# Antibody variants against a PIN domain protein

The target was a PIN domain-containing protein from Betaproteobacteria. Its binding site spanned helices and loops and was rich in positively charged residues, mostly arginine. The binder was an antibody Fv, made of a heavy variable domain (VH) and a light one (VL).

Target sequence: MQLAPRRVVLDTNVLVSLYVFADSRFGPLRARIESGEWQAITNDACLGEFRRVLAYAMFALTEGQQRDALAAYGAHVTNFADPPQNTSAALPRCSDRDDQKFLELARDSAADWLVTADKALLRLARRDRLRGLFRILTPETALAEI

Starting design: VH: QVQLQESGPGLVKPSETLSLTCTVSGFSINSYDIHWVRQAPGKGLEWLGVIYYDGDTLYNTPFTSRLTISVDTSKNQFSLKLSSVTAADTAVYYCAREDMGALDHWGQGTLVTVSS VL: EIVLTQSPDFQSVTPKEKVTITCRASQSVSNNLHWYQQKPDQSPKLLIKHASTLQSGIPSRFSGSGSGTDFTLTINSLEAEDAATYYCQQSYNRPFTFGQGTKLEIK

Predicted complex (target, then binder):
């Protein structure tokens, strides 16, 4: 009955929902990350995007609030630093080129899930090329799997 | 106004290659996946395959050795080729646009009859 | 592959009556089930997407419900123009599959 933690990659908008808006619908997701039931995985590129997005004017965050959100996520996330080799499985191309890095991270880190609400990523969820690599799920679907 | 229109010869001889074109307008072919579906006279709908917006393809298992789907982006045209046809391939052939799993726009269909 | 079984295969119906068509999937498809109407000599037309979302331009007398394996298409007050064959389709897995169809006729 003891299972390894679920290994998850979270896109930036999910992180914003968890750590900036504190959306009550997503409280259980944040709890799973903080408890270690989910092993959240990032790399420098994906964490860098979260840092940049925290600074967007639309969120109106002070520099202190930006640091607090980043620290809250960083306290529970695993940084995947290993450089990729060219033996990696081919991935479908995301129509939003800035999101390709999440697919690459999920493949390279051997994640179980990429969790996103982004339609450009979700439309790839059933592509045959992802079979045996990882699943792409909405936050709602990921919660229902538990 | 999203439009898809199939065209091609209505009669194909057994053992030859069925070749159809789907011409599209009113949307960007770089944003949508295009499916091919056929319907034998008086029968239900049968999914043949898809070409994804990134050019990758996937074919239904019975057709993997005979089916080729391709795109000419300069002409907004998709092509279907089905080799080694028999009378069982007589059907109305449709192209359709997918939006998140739903086939939201269909061509009018073209009847292909396989006969000597 | 996922098999979709519709019921009934055929129904003769009086105008203004409520019509219910069911679609049962051989495994869960979550909400990835869509309904189409096909009139004689026409291409299929999308009615309902994702189990319950009415497609733009479709009359409100059409509705869909269900999740997982059991789905229902309802026509609340049948009009003469609704005589057609109705298909369900799943997009949970490739290949896409369709139900065998339900033919509605006006009595």
């Amino acid at each position: 009955m003891q299972l390894a933690p679920r290994r998850v990659v979270l896109d930036t908008n999910v992180l914003v929902s968890l750590y900036v808006f504190a959306d009550s619908r997503f409280g259980p997701l944040r709890a799973r990350i903080e408890s270690g039931e989910w092993q959240a995985i990032t790399n420098d590129a994906c964490l860098g995007e979260f840092r940049r997005v925290l600074a967007y004017a639309m969120f109106a965050l002070t520099e202190g609030q930006q640091r607090d959100a980043l620290a809250a996520y960083g306290a529970h996330v695993t940084n995947f630093a290993d450089p990729p080799q060219n033996t990696s499985a081919a991935l479908p191309r995301c129509s939003d080129r800035d999101d390709q890095k999440f697919l690459e991270l999920a493949r390279d880190s051997a994640a179980d899930w990429l969790v996103t609400a982004d339609k450009a990523l979700l439309r790839l969820a059933r592509r045959d090329r992802l079979r045996g690599l990882f699943r792409i799920l909405t936050p709602e679907t990921a919660l229902a799997e538990i | 106004q999203v439009q898809l229109q199939e065209s091609g010869p209505g009669l194909v001889k057994p053992s030859e290659t069925l070749s159809l074109t789907c011409t599209v307008s009113g949307f960007s072919i770089n944003s949508y996946d295009i499916h091919w579906v056929r319907q034998a006279p008086g029968k239900g709908l049968e999914w043949l395959g898809v070409i994804y917006y990134d050019g990758d393809t996937l074919y239904n298992t019975p057709f993997t050795s005979r089916l080729t789907i391709s795109v000419d982006t300069s002409k907004n045209q998709f092509s279907l080729k089905l080799s080694s046809v028999t009378a069982a391939d007589t059907a109305v052939y449709y192209c359709a646009r997918e939006d998140m799993g739903a086939l939201d726009h269909w061509g009018q269909g073209t009847l292909v009859t396989v006969s000597s | 592959e996922i098999v979709l079984t519709q019921s009934p295969d055929f129904q003769s119906v009086t105008p203004k009556e409520k019509v219910t068509i069911t679609c049962r999937a051989s495994q869960s498809v979550s909400n990835n089930l869509h309904w189409y109407q096909q009139k004689p000599d026409q291409s299929p037309k999308l009615l309902i997407k994702h189990a319950s979302t009415l497609q733009s331009g479709i009359p409100s007398r059409f509705s869909g419900s269900g999740s997982g394996t059991d789905f229902t298409l309802t026509i609340n007050s049948l009009e003469a123009e609704d005589a057609a064959t109705y298909y369900c389709q799943q997009s949970y897995n490739r290949p896409f599959t369709f139900g065998q169809g339900t033919k509605l006729e006006i009595k």

Every structure and binding effect described here was predicted by computer, and none was measured. Residues are numbered sequentially along each chain, with binder positions marked VH or VL.

In the starting model, the target's Arg123 met VH Ser31, Asp33, Tyr53 and Met100. The CDR-H2 loop, through VH Tyr52, Tyr53, Asp54 and Asp56, covered a patch that included target Arg93, Ser95, Arg127 and Arg129, while VL Tyr92 lay against target Arg126. Each step made one mutation in the working design, meaning the best variant so far, and was judged against it.

## Step 1: VH Asp33Thr

VH Asp33Thr was predicted to be a large setback. In CDR-H1, the aspartate had formed a salt bridge with target Arg123, pairing its negative carboxylate with the positive guanidinium group. Threonine is similar in size and can hydrogen bond, but it has no charge. The variant could not be placed reliably on the target, plausibly because that pairing was gone, and the starting design stayed in use.

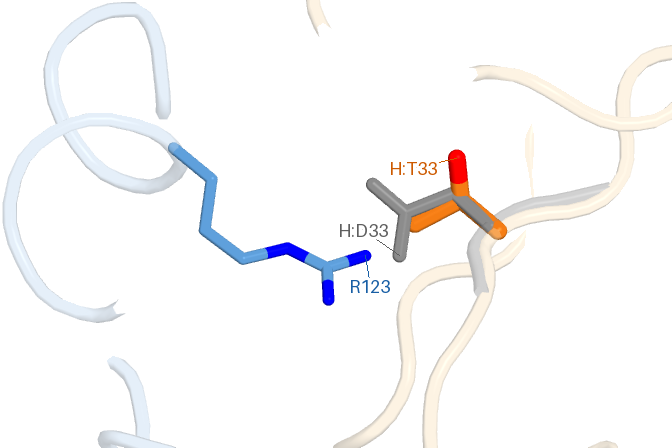
VH Asp33Thr is laid onto the earlier design's pose near target Arg123, with the old side chain gray, the new one orange and the target blue. Each close-up shows one of several predicted models, with close polar atoms joined by dashes; the text counts only contacts that most of the models share.

## Step 2: VH Met100Glu

With VH Met100Glu, the complex was predicted to form more readily. The methionine, in CDR-H3, had rested against target Arg123, whereas the glutamate made a salt bridge with target Lys119. Elsewhere, VH Asp56 lost its salt bridge to target Arg127. The trade appeared worthwhile, perhaps because a flexible acid suited this basic surface better than a hydrophobic side chain. The variant became the working design.

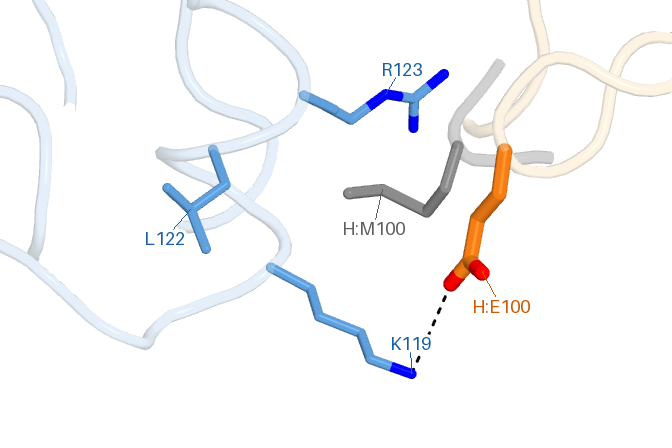
VH Met100Glu is shown with target Lys119, Leu122 and Arg123.

## Step 3: VH Asp33Ala

The VH Asp33Ala variant was modelled as a severely compromised binder. Alanine's methyl group offered nothing to replace the salt bridge with target Arg123, and no dependable binding pose emerged. As with threonine, the missing carboxylate was the likely cause. The aspartate stayed.

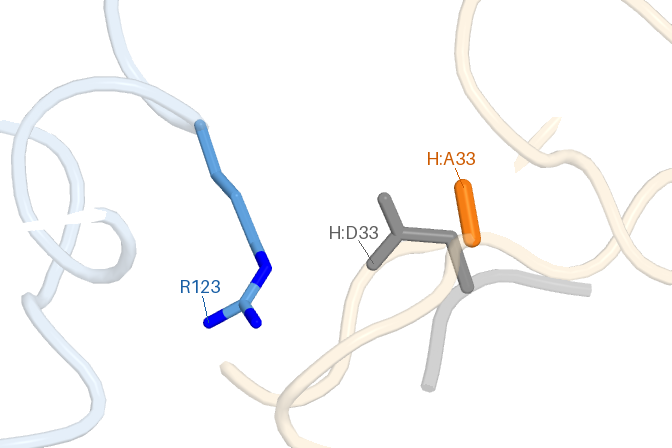
VH Asp33Ala is shown beside target Arg123.

## Step 4: VL Tyr92Asp

VL Tyr92Asp came out as a predicted improvement. In the working design, this CDR-L3 tyrosine had lain against target Arg126 and hydrogen bonded to it through both backbone and side chain. Aspartate kept the backbone bond and replaced the other contacts with a salt bridge. This suggested that an opposite charge was worth more here than an aromatic ring. The mutation was carried forward alongside VH Met100Glu.

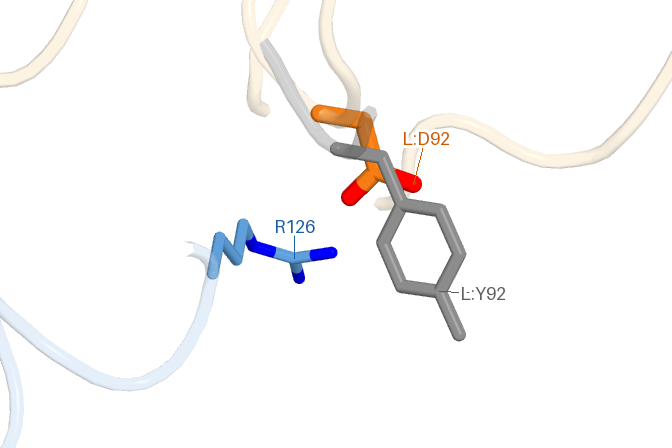
VL Tyr92Asp is shown beside target Arg126.

## Step 5: VH Tyr32His

After VH Tyr32His, the complex was expected to form about as readily as before. The CDR-H1 tyrosine had only grazed target Arg123, and histidine did the same. With so little contact, the choice between these rings probably mattered little. The working design kept its tyrosine.

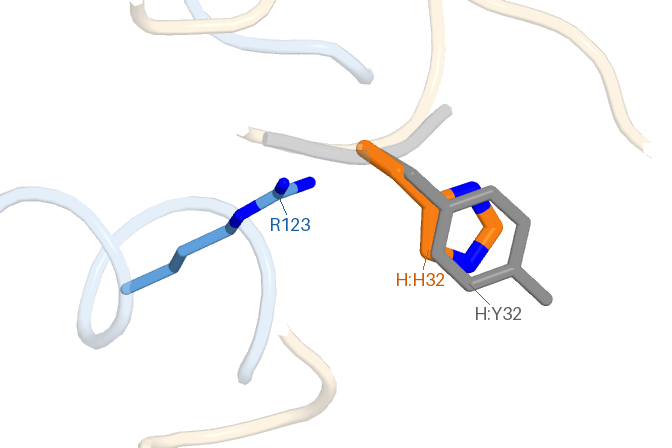
VH Tyr32His is shown with target Arg123.

## Step 6: VH Asp54Phe

The VH Asp54Phe variant behaved as a far poorer binder in the prediction. The CDR-H2 aspartate had linked separate stretches of the target, touching Arg93 and hydrogen bonding to its backbone while forming a salt bridge with Arg127. Phenylalanine's bulky, nonpolar ring can supply neither polar interaction, which may explain why the modelling found no convincing complex. The mutation was dropped.

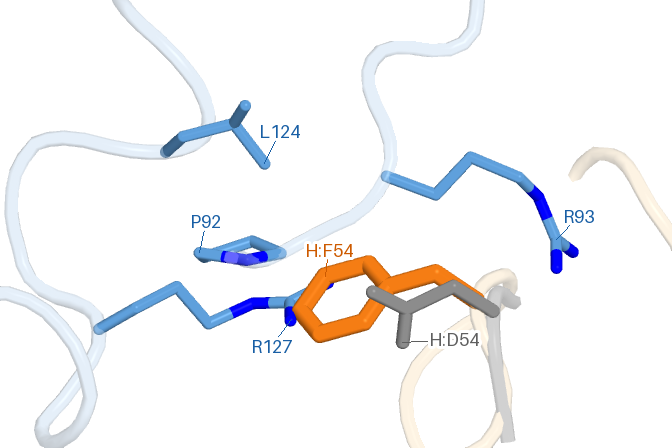
VH Asp54Phe is overlaid on the earlier pose among target Pro92, Arg93, Leu124 and Arg127.

## Step 7: VH Asp54His

VH Asp54His was computed to be a major setback and was not kept. Histidine can hydrogen bond, so in principle it might have engaged the backbone of target Arg93. However, it is larger than aspartate and offers target Arg127 no negative charge. The variant's placement was uncertain, suggesting that polarity alone was not enough.

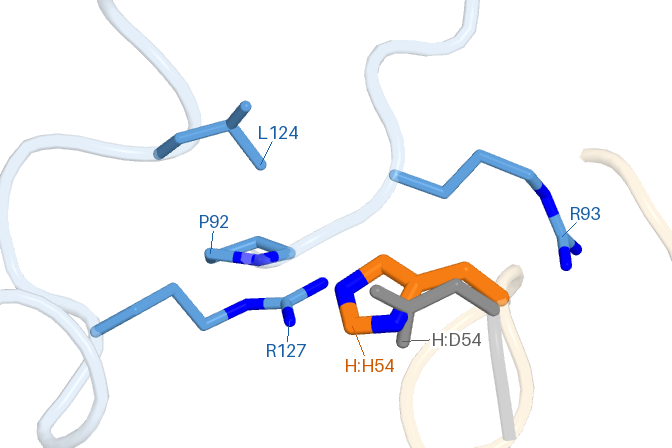
VH Asp54His is laid onto the earlier pose with target Pro92, Arg93, Leu124 and Arg127.

## Step 8: VL Asp92Lys

With VL Asp92Lys, the modelled complex formed less readily. Lysine retained the backbone hydrogen bond to target Arg126 and lay against that residue, but the salt bridge gave way to positive charges in close proximity. Lost attraction and added repulsion probably explained the decline. The backbone bond had persisted with tyrosine, aspartate and lysine alike, so their differences seemed to lie in the side chain. Aspartate remained.

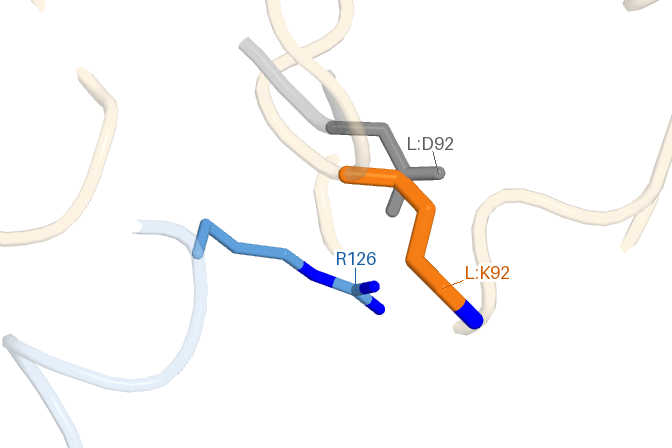
VL Asp92Lys is shown beside target Arg126.

## Step 9: VH Asp54Glu

The VH Asp54Glu variant was predicted to be a much weaker binder and was set aside. Glutamate keeps the negative charge and adds just one methylene group, yet it yielded no trustworthy pose. Reaching both the backbone of target Arg93 and the side chain of target Arg127 apparently required a carboxylate at aspartate's shorter reach. Even a conservative substitution can be costly where the geometry is tight.

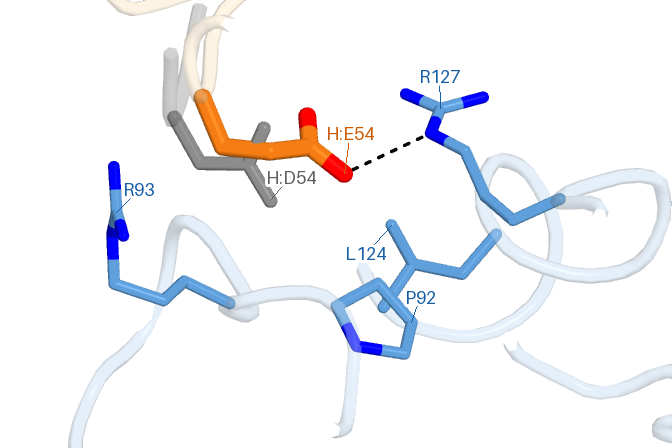
VH Asp54Glu is shown among target Pro92, Arg93, Leu124 and Arg127.

## Step 10: VH Asp33Leu

VH Asp33Leu was a large predicted setback. Leucine roughly resembles aspartate in its branched shape, but it cannot form the salt bridge with target Arg123, and the binding mode was left unresolved. Polar, small and hydrophobic replacements had now all fared badly, pointing to their shared lack of charge. The working design was unchanged.

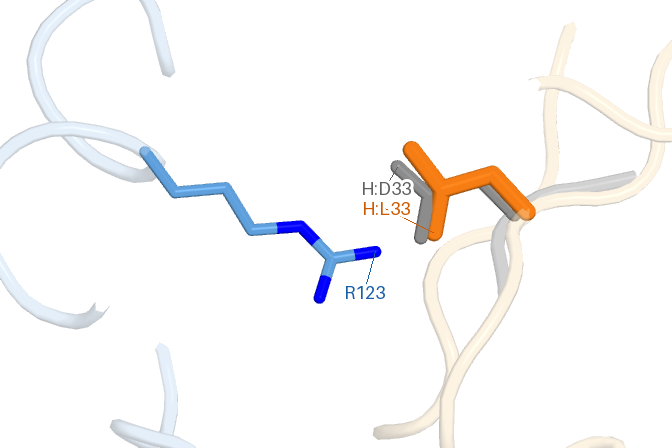
VH Asp33Leu is overlaid on the earlier pose beside target Arg123.

## Step 11: VH Tyr53Asn

After VH Tyr53Asn, the complex was predicted to form far less readily. The CDR-H2 tyrosine had hydrogen bonded to the backbone of target Arg93 and Ser95 while pressing against Ser95 and Arg123. Asparagine exchanged all of this for a hydrogen bond to target Arg123.

Elsewhere, VH Glu100 gained packing against target Lys119, and VH Asp56 lost its packing against target Arg129. Asparagine was probably too short to span the gap that tyrosine had filled, and it was not adopted.

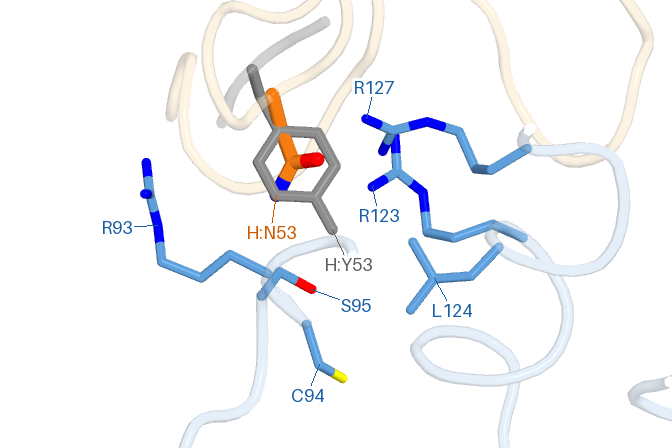
VH Tyr53Asn is shown with target Arg93, Cys94, Ser95, Arg123, Leu124 and Arg127.

## Step 12: VH Leu58Asp

The VH Leu58Asp variant was modelled as an improved binder. The CDR-H2 leucine had made only glancing contact with target Asp128. The new aspartate sat against that residue, bringing negative charges together, so the local contacts did not explain the gain. Longer-range attraction to the surrounding arginines may have outweighed the repulsion, though that is conjecture. The mutation joined VH Met100Glu and VL Tyr92Asp in the working design.

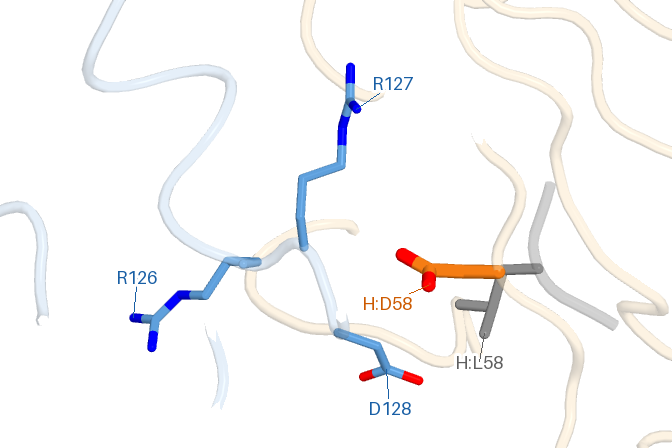
VH Leu58Asp is shown with target Arg126, Arg127 and Asp128.

## Step 13: VH Asp54Met

VH Asp54Met was computed to be a severe setback and was discarded. Methionine is flexible and can adapt to spaces that a ring cannot, but it too gave no reliable complex. It presumably could not replace aspartate's hydrogen bond to the backbone of target Arg93 or its salt bridge with target Arg127.

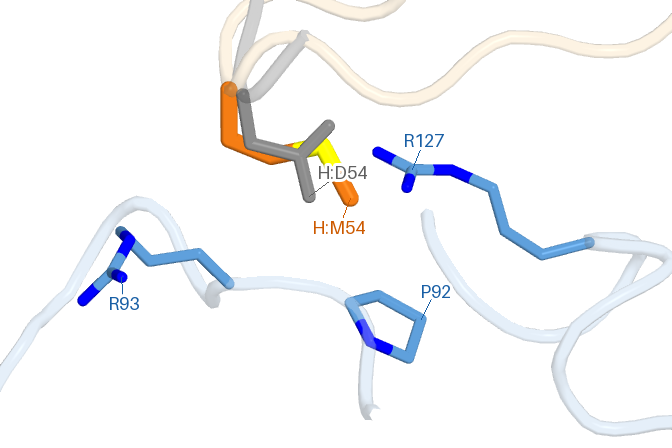
VH Asp54Met is laid onto the earlier pose near target Pro92, Arg93 and Arg127.

## Step 14: VH Asp54Trp

With VH Asp54Trp, the complex was expected to form much less readily. The mutation put the largest side chain where a compact acid had joined target Arg93 and Arg127, and the modelling settled on no credible arrangement. Crowding may have contributed, but the common thread at this position was the loss of a short acidic side chain. Aspartate was retained.

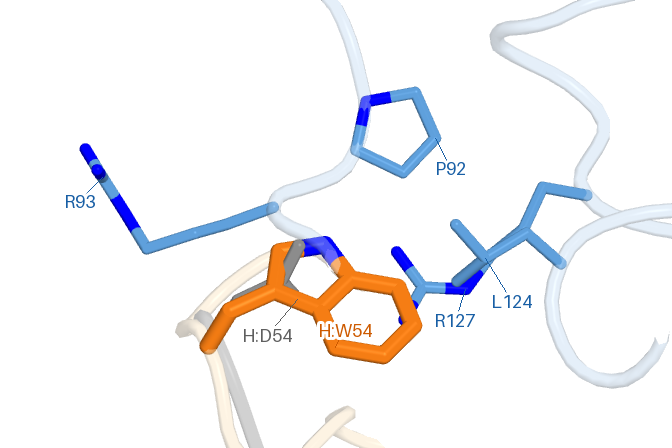
VH Asp54Trp is overlaid on the earlier pose among target Pro92, Arg93, Leu124 and Arg127.

## Step 15: VH Tyr53Leu

The VH Tyr53Leu variant behaved as a greatly weakened binder in the prediction. Leucine lost tyrosine's hydrogen bonds and packing with target Arg93 and Ser95, and only brushed target Arg123. The backbone hydrogen bond between VH Ser31 and that arginine also disappeared. Together with the asparagine result, this suggested that the position needed tyrosine's combination of reach, a broad ring and a polar tip. Tyrosine stayed.

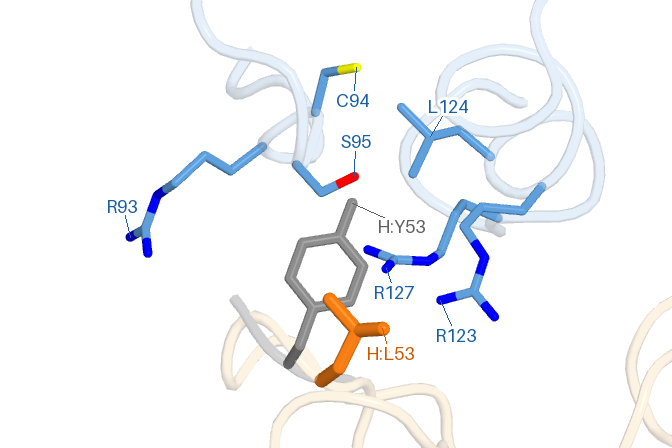
VH Tyr53Leu is shown with target Arg93, Cys94, Ser95, Arg123, Leu124 and Arg127.

## Step 16: VH Asp56Ala

VH Asp56Ala was predicted to be a large setback. In the working design, this CDR-H2 aspartate had regained its salt bridge with target Arg127, and it also paired with and leaned against target Arg129. Trimming it to alanine left no well-defined pose, probably because those charge pairs had helped anchor the loop. The mutation was not kept.

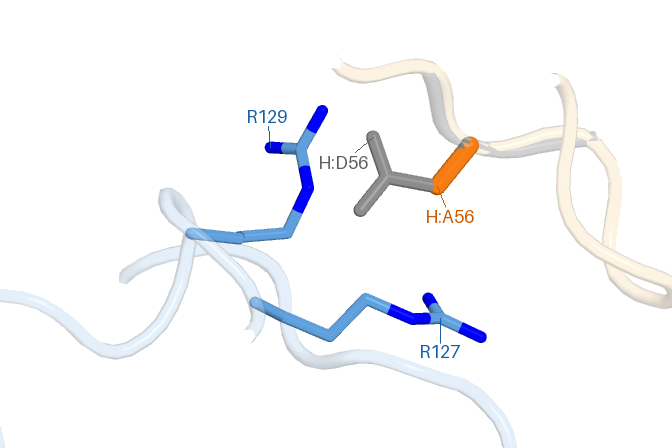
VH Asp56Ala is laid onto the earlier pose beside target Arg127 and Arg129.

## The best design

The top-ranked variant combined VH Met100Glu/Leu58Asp with VL Tyr92Asp.

Final design: VH: QVQLQESGPGLVKPSETLSLTCTVSGFSINSYDIHWVRQAPGKGLEWLGVIYYDGDTDYNTPFTSRLTISVDTSKNQFSLKLSSVTAADTAVYYCAREDEGALDHWGQGTLVTVSS VL: EIVLTQSPDFQSVTPKEKVTITCRASQSVSNNLHWYQQKPDQSPKLLIKHASTLQSGIPSRFSGSGSGTDFTLTINSLEAEDAATYYCQQSDNRPFTFGQGTKLEIK

Its predicted binding was far better than that of the starting design, and its interface was modelled with confidence. The salt bridges seen when VH Glu100 and VL Asp92 were introduced did not appear in the final model, although VL Asp92 kept its backbone hydrogen bond to target Arg126. Those particular pairings were therefore less certain than the general preference for acidic residues.

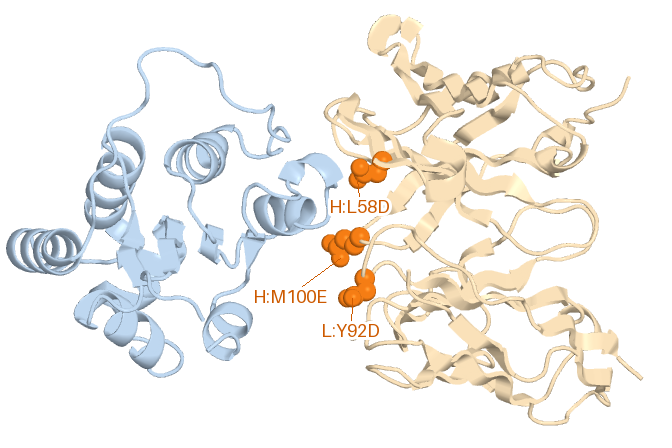
The whole final complex is shown with the target pale blue, the binder pale orange and the side chains that differ from the start as orange spheres.

## What this target wants from a binder

The predictions favored an acidic binding surface built around a well-placed tyrosine. The interface rested on VH Asp33 facing target Arg123, VH Asp54 linking target Arg93 and Arg127, and VH Asp56 pairing with target Arg127 and Arg129. VH Tyr53 supplied aromatic packing and reached the target's backbone at Arg93 and Ser95.

Around that core, the models preferred glutamate at VH 100 and aspartate at VH 58 and VL 92, while VH 32 accepted either tyrosine or histidine. They disfavored neutralizing the core aspartates, shortening VH Tyr53, or placing a positive charge at VL 92 beside target Arg126. At VH 54, even glutamate fared far worse, so the predictions there favored aspartate's length as well as its charge.